Nanobody substitutions against a Bradyrhizobium DUF3124 protein

The target is a DUF3124 domain-containing protein from Bradyrhizobium.

Target sequence: MTAVPAENLAVSGSFYVPVYSSVSMSQGRLRADFSVTLSVHNTSETKPLVLKRIAYFDTEGKPVESYLKAPIALKPFATIEVFIPISDVRGGTGANFVVDWAAAGEIAEPAVEALMVGSVGPGHYAFISQGRPIRIVGKN

Starting nanobody (VHH), numbered sequentially along the chain: QVQLQESGGGLVQAGGSLRLSCAASGSVSGRSDTTWYRQAPGKQREWVATMNFLGDPDYASSVEGRFTLSRDNAKNTVYLQMNSLKPEDTAVYYCNLLDVEGDYWGQGTQVTVSS

Computed backbone of the complex, before any changes:
């Protein structure tokens, strides 16, 4: 992960990623907690992808955490992860990440997803939430 | 719909100070990042400092200790206090506001530091 000067970032976009940090079970009487791994993949074989913001919001839409201090560049085909430990239940059931990216010119769309992992009794559960593009700017 | 207006640039002697303002108008959310970039002639635009959506500032190493961000939420304005200015700080300074609704840029304000 490297800091990159941001310049002439003509293309940008955002992903919204639903996150399930803690959910109700058993008729609402039990909570299951999950760790969360957000992964952001630069799907370009040739071009760097700049990440401008990785923001985490709770179920009520309140800001919780910022996972970037400065813009960074992902090398072609590189991935960055953000990990929320199972003990961090601030997000609740309807949390989300917002991932804001940019590039100097046209670039393949990033792949963005969250992996939730947890245990309830003897069961181990894992599932993926796909990121959804919610804003693409290159028409400005 | 957000419009950004930078102000506070100008000519100053080395060692002097300037305060830049980035005033936002329109539908500004309380969950935006405000970032200053600068670009000197013939050089790439470089990141200077960010006030994130939580209100936490971060700075490039070249300006840390000399530049300070602050925010006035009532006026939707972010300030960049630039102290101990050096000729190397000469550049056009650009304000960027980023939220889920958009990625907005101001027109830039010139800062010139004479030796």
């Amino acid at each position: 992960m490297t800091a990159v000067p941001a310049e002439n970032l003509a293309v940008s976009g955002s992903f919204y990623v639903p996150v399930y940090s803690s959910v109700s079970m058993s008729q609402g009487r039990l909570r299951a907690d999950f760790s969360v791994t957000l992964s952001v993949h630069n799907t370009s074989e040739t071009k760097p992808l700049v990440l401008k913001r990785i923001a985490y919001f709770d179920t009520e839409g309140k800001p919780v955490e910022s996972y970037l201090k400065a813009p960074i560049a992902l090398k072609p085909f590189a991935t960055i992860e953000v990990f929320i430990p199972i003990s961090d239940v601030r997000g609740g059931t309807g949390a989300n990440f917002v991932v804001d990216w940019a590039a100097a010119g046209e670039i393949a769309e990033p792949a963005v997803e969250a992996l939730m992992v947890g245990s309830v009794g003897p069961g181990h559960y894992a599932f993926i939430s796909q990121g959804r593009p919610i804003r693409i700017v290159g028409k400005n | 719909q957000v419009q950004l207006q930078e102000s506070g640039g100008g000519l100053v002697q080395a060692g002097g100070s300037l305060r830049l303002s980035c005033a936002a108008s329109g539908s500004v959310s309380g969950r935006s990042d405000t970032t200053w970039y600068r670009q000197a002639p013939g050089k790439q635009r470089e990141w200077v400092a960010t006030m994130n959506f939580l209100g936490d500032p971060d700075y490039a190493s070249s300006v840390e200790g000399r530049f300070t961000l602050s925010r006035d939420n009532a006026k939707n304005t972010v300030y960049l206090q630039m102290n101990s200015l050096k000729p190397e700080d000469t550049a056009v300074y650009y304000c960027n506001l980023l939220d889920v609704e958009g990625d907005y840029w101001g027109q830039g304000t010139q800062v010139t530091v004479s030796s």

Every structure and binding effect described here is computed, and however plausible, none has been measured.

Trial 1. F53Y, in the binder's CDR2, makes predicted binding much weaker than that of the starting design. The original phenyl ring lies against target R53, A55, F57, P63 and S66, a patch with plenty of nonpolar surface. Tyrosine adds only a hydroxyl, yet the variant has no reliable bound position. The site may have no room for that group, or no partner to repay the cost of burying it. The starting design remains the current lead.

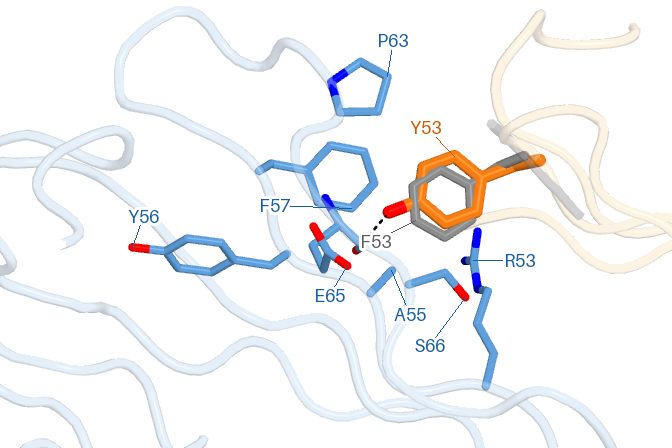
Binder F53Y, with the old side chain in gray, the new one in orange, and target residues including R53, A55, F57, P63 and S66 in blue. Throughout, dashed lines are the polar contacts of just the one model drawn; a bond that most other predictions lack is treated as absent in the text.

Trial 2. With R31A in CDR1, predicted binding is weaker. Binder R31 forms a backbone hydrogen bond to target R53, rests against target F57 and hydrogen-bonds to the backbone of target G61. Alanine keeps the first two interactions but loses the bond to G61. Elsewhere, binder F53 trades target F57 for E65, binder R45 leaves target A6, and binder D103 loses its hydrogen bond to target S12. The missing G61 bond is a plausible cause, although these other changes may share in the effect.

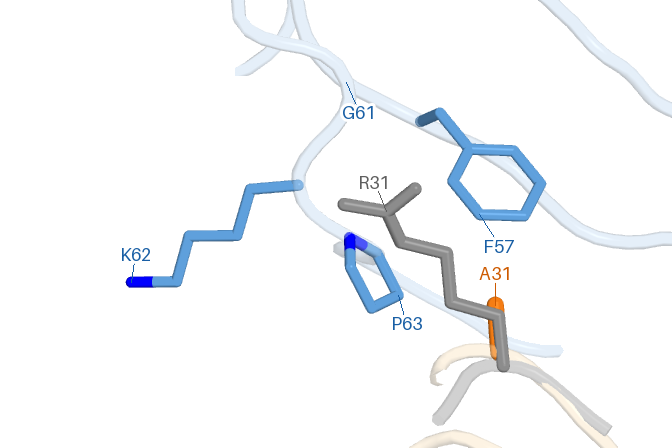
Binder R31A beside target F57, G61, K62 and P63.

Trial 3. F53K gives far weaker predicted binding than the current lead. A flexible, positively charged chain replaces the CDR2 ring, and the complex can no longer be modelled with confidence. Lysine probably cannot cover target A55, F57 and P63 as a flat nonpolar ring does, and it would bring a like charge close to target R53. The binder keeps F53.

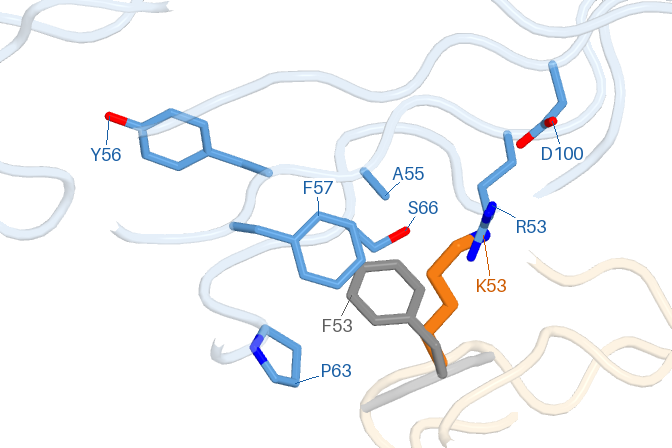
Binder F53K laid onto the earlier design's pose, among target residues including R53, A55, F57, P63 and S66.

Trial 4. After D33W in CDR1, predicted binding is much weaker. Binder D33 sits against target R53, where a small acidic side chain complements the positive charge. Tryptophan removes the acid and adds a bulky double ring. No dependable placement emerges for the variant, so crowding and lost electrostatic attraction both remain possible explanations.

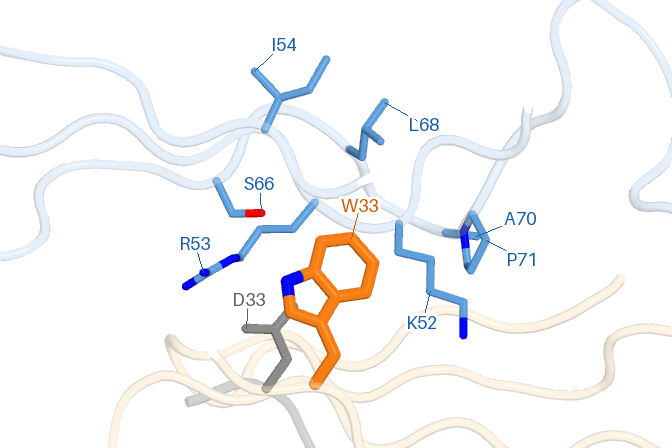
Binder D33W with nearby target residues including K52, R53, I54 and L68.

Trial 5. The CDR2 substitution L54Y sharply weakens predicted binding. Binder L54 lies along target P63, V64, E65 and S66, offering this stretch a compact, branched hydrocarbon surface. The longer, more rigid tyrosine may not fit in the same space, though the variant's position is too uncertain to show a particular clash. Leucine stays.

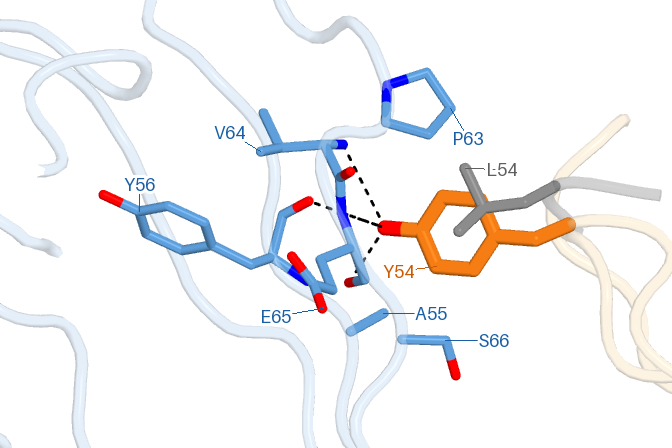
Binder L54Y next to the target stretch P63, V64, E65 and S66.

Trial 6. R31L in CDR1 leaves predicted binding weaker. Leucine could in principle supply nonpolar contact to target F57, but its side chain cannot replace arginine's hydrogen bond to the backbone of target G61. That reading agrees with the alanine result, although there is no trustworthy model of the leucine complex to confirm it.

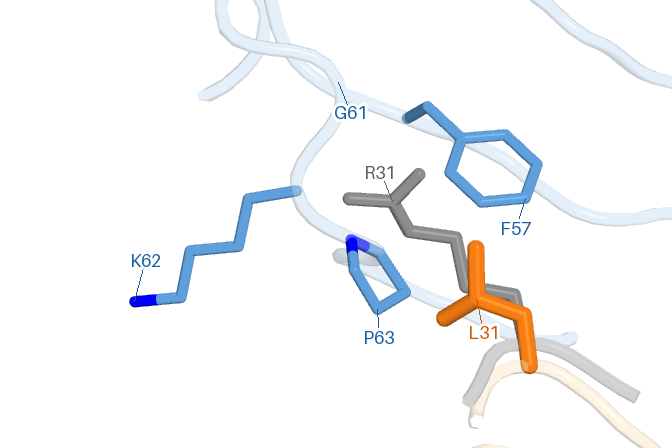
Binder R31L near target F57, G61, K62 and P63.

Trial 7. For D103S, in CDR3, predicted binding is far weaker. Binder D103 makes a salt bridge with target K52 and a hydrogen bond to target S12. Serine is shorter and neutral, so it cannot form the ion pair, and the variant finds no well-defined position on the target. The loss of either charge or reach could account for this.

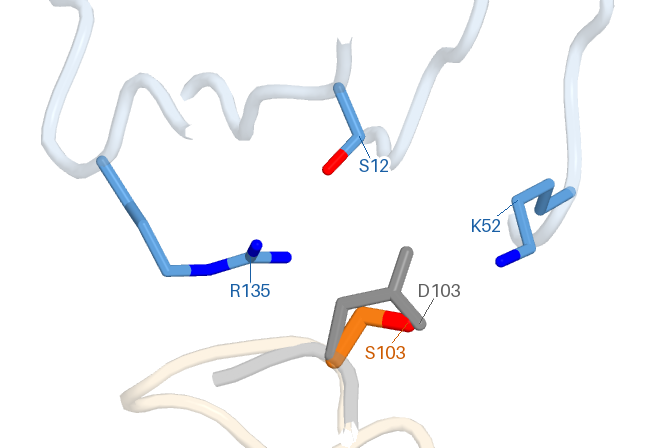
Binder D103S laid onto the earlier design's pose, with target S12, K52 and R135.

Trial 8. D103N also makes predicted binding much weaker. Asparagine has nearly the size and shape of aspartate and can still form hydrogen bonds, but the bound arrangement again becomes uncertain. Together with D103S, this suggests that the negative charge facing target K52 is what matters, and that polarity alone is not enough. The current lead is still the starting design.

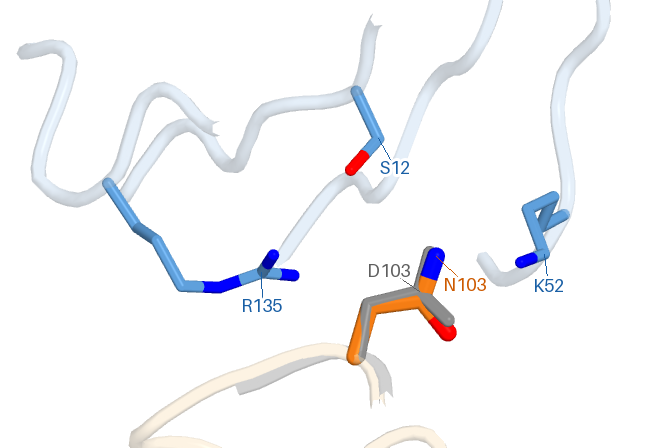
Binder D103N placed on the earlier design's pose, beside target S12, K52 and R135.

Trial 9. R31N in CDR1 and L98Y in CDR3 are made together, and predicted binding is stronger. Binder L98 touches target K52 and D100. Tyrosine keeps both contacts, reaches target R53 and adds a hydrogen bond to target D100. Binder N31 retains the backbone hydrogen bond to target R53 but gives up target F57 and G61. The binder also shifts as a whole: its D33 now forms a salt bridge with target R53, its T50 hydrogen-bonds to the backbone of target K69, its W47 trades target P71 for K69, and its R45 leaves target A6. The new interactions may outweigh those lost at position 31, but this trial cannot divide the credit between the substitutions. Both pass into the current lead.

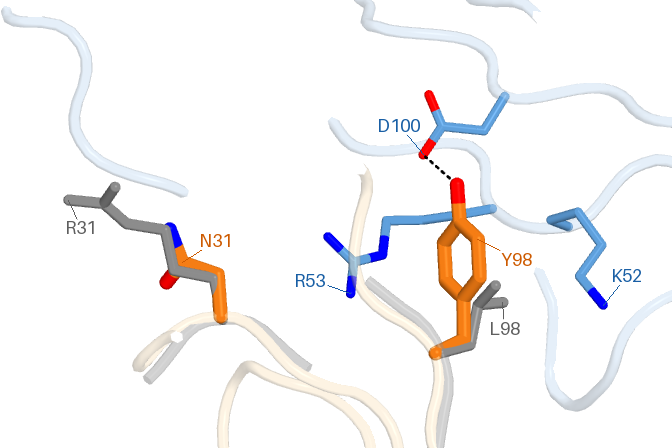
Binder L98Y and R31N, with the old binder laid onto the new pose, near target K52, R53 and D100.

Trial 10. Adding S32E in CDR1 strengthens predicted binding. Serine and glutamate each only graze target R53, so direct contacts do not explain the gain. An extra negative charge near that arginine might help through longer-range attraction, without forming a salt bridge. E32 is carried forward.

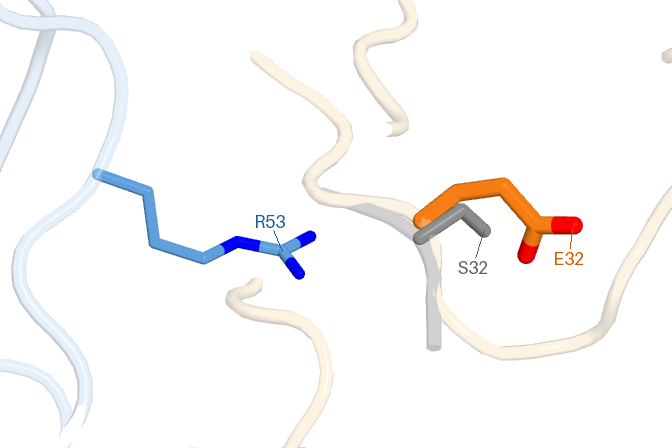
Binder S32E beside target R53.

Trial 11. With D58N in CDR2, predicted binding is stronger again. Before the substitution, binder D58 both lies against target K69 and forms a salt bridge with it. Asparagine keeps the contact and loses the salt bridge, so the contacts offer no evident reason for the improvement. One possibility is that a neutral amide costs less to withdraw from water than a carboxylate, and that this particular ion pair does not repay the difference. N58 joins the current lead.

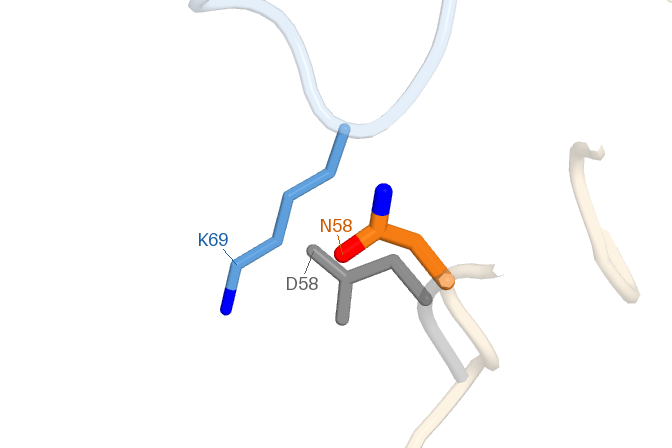
Binder D58N next to target K69.

Trial 12. E32S in CDR1, combined with T50A in CDR2, leaves predicted binding essentially unchanged. Binder position 32 stays at the fringe of target R53. In the current lead, binder T50 only brushes target K69, A70 and P71, and alanine keeps just the faint contact with K69. Binder N52 meanwhile gains contact with target S66. Since S32E helps on its own in trial 10, T50A might be offsetting its reversal, or both positions may matter little in this background. The current lead keeps E32 and T50.

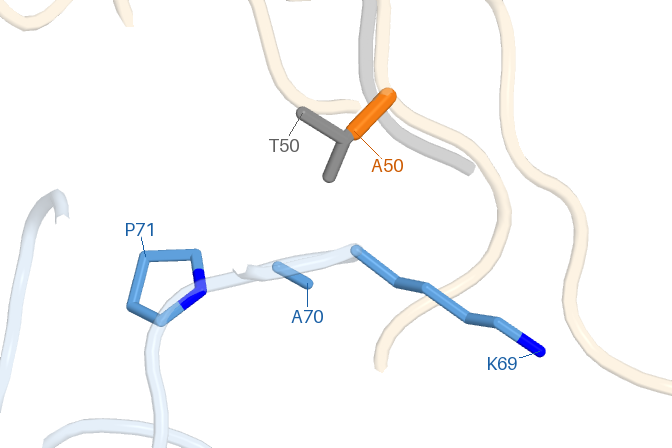
Binder T50A with target K69, A70 and P71.

Trial 13. Y98F in CDR3 makes predicted binding far weaker. Phenylalanine still contacts target K52, R53 and D100, but without the hydroxyl it cannot hydrogen-bond to D100. Because the other contacts persist, the comparison points to that bond as a major contributor. It also supports a role for L98Y in the gain of trial 9, while leaving the separate effect of R31N unknown. Y98 is retained.

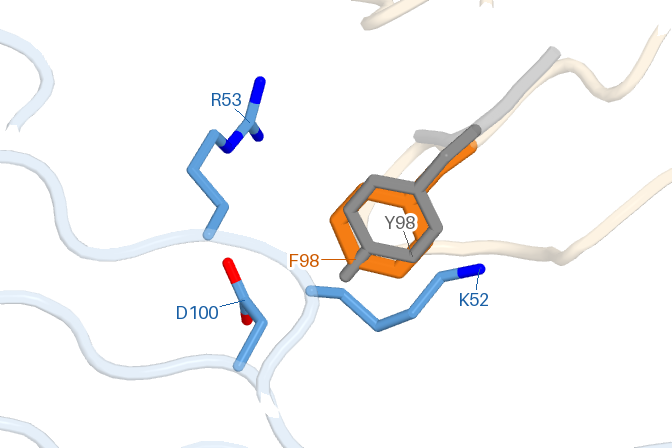
Binder Y98F against target K52, R53 and D100.

Trial 14. Under F53L in CDR2, predicted binding is much weaker. In the current lead, binder F53 spans target R53, A55, P63 and S66. Leucine keeps P63 and picks up target F57, but loses the rest. Elsewhere, binder Q44 meets target A6, binder L54 meets target V64, and binder Y98 gains a hydrogen bond to target R135, while binder W47 loses target K69. The added contacts do not rescue the design. With tyrosine and lysine also unfavorable, the site appears to need both the shape and the nonpolar character of a plain phenyl ring.

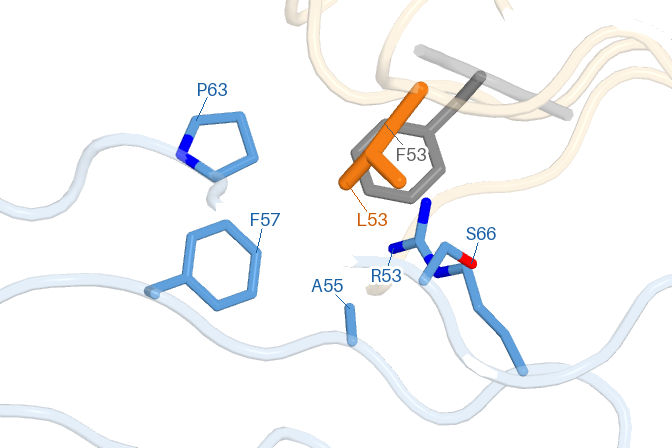
Binder F53L among target R53, A55, F57, P63 and S66.

Trial 15. D33N in CDR1 greatly weakens predicted binding. Asparagine stays against target R53 but cannot keep aspartate's salt bridge, and binder W47 loses contact with target K69. Since the side chain hardly changes size, lost charge is the likely cause, which also fits D33W. The same aspartate-to-asparagine change helps at binder position 58, so the worth of a modelled salt bridge seems to depend on its setting. D33 stays.

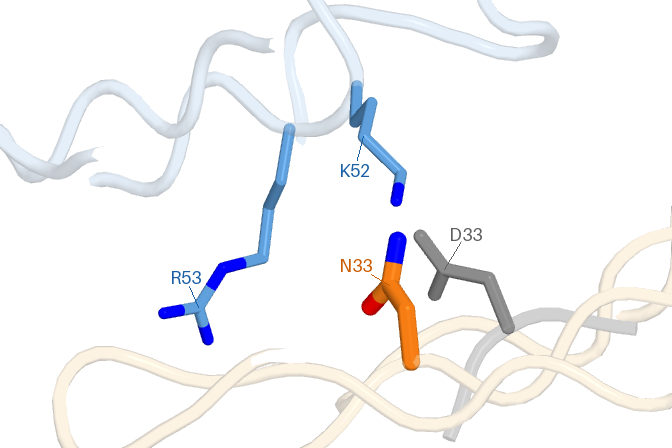
Binder D33N beside target K52 and R53.

Trial 16. L54Y, now made on the current lead, again gives much weaker predicted binding. Here binder L54 rests against target P63 and E65, and the tyrosine variant cannot be placed with any assurance. The same result in two backgrounds suggests a local difficulty in accommodating the larger, polar-tipped ring. The substitution is not kept.

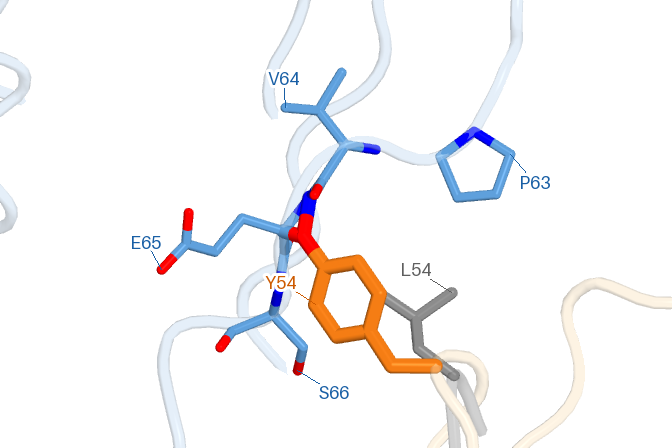
Binder L54Y alongside target P63, V64, E65 and S66.

The best design overall is the lead reached in trial 11, carrying R31N, S32E, D58N and L98Y. Its predicted binding is much stronger than that of the starting nanobody, and its interface is modelled with confidence.

Final sequence: QVQLQESGGGLVQAGGSLRLSCAASGSVSGNEDTTWYRQAPGKQREWVATMNFLGDPNYASSVEGRFTLSRDNAKNTVYLQMNSLKPEDTAVYYCNLYDVEGDYWGQGTQVTVSS

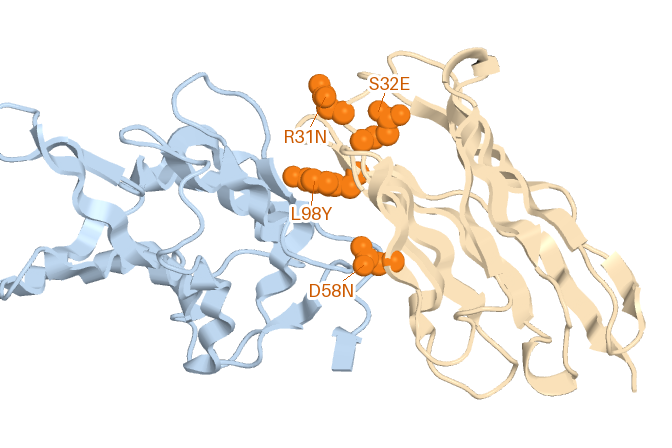
The whole final complex, with the target in pale blue, the binder in pale orange and the side chains that differ from the start as orange spheres.

The predictions favor a binder that meets target K52, R53 and D100 with matching chemistry. That means negative charges at binder D33 and D103, paired with target R53 and K52 respectively, and a tyrosine at binder position 98, whose ring lies against these residues while its hydroxyl bonds to target D100. Beside this polar cluster, they favor binder F53 over target R53, A55, P63 and S66, and a compact L54 against target P63 and E65. The binder's framework extends the modelled interface, with Y37, R45 and W105 meeting the target's V4, P5 and E7 region and W47 meeting target K69 and A70, although none of these positions is varied.

Around that core, the predictions prefer glutamate to serine at binder position 32 when it is changed alone, and asparagine to aspartate at 58. Asparagine at 31 is acceptable alongside Y98, whereas alanine or leucine there weakens predicted binding of the starting design. The changes they most disfavor are removing the charge of binder D33 or D103, taking the hydroxyl from Y98, replacing F53 with tyrosine, lysine or leucine, and enlarging L54 to tyrosine.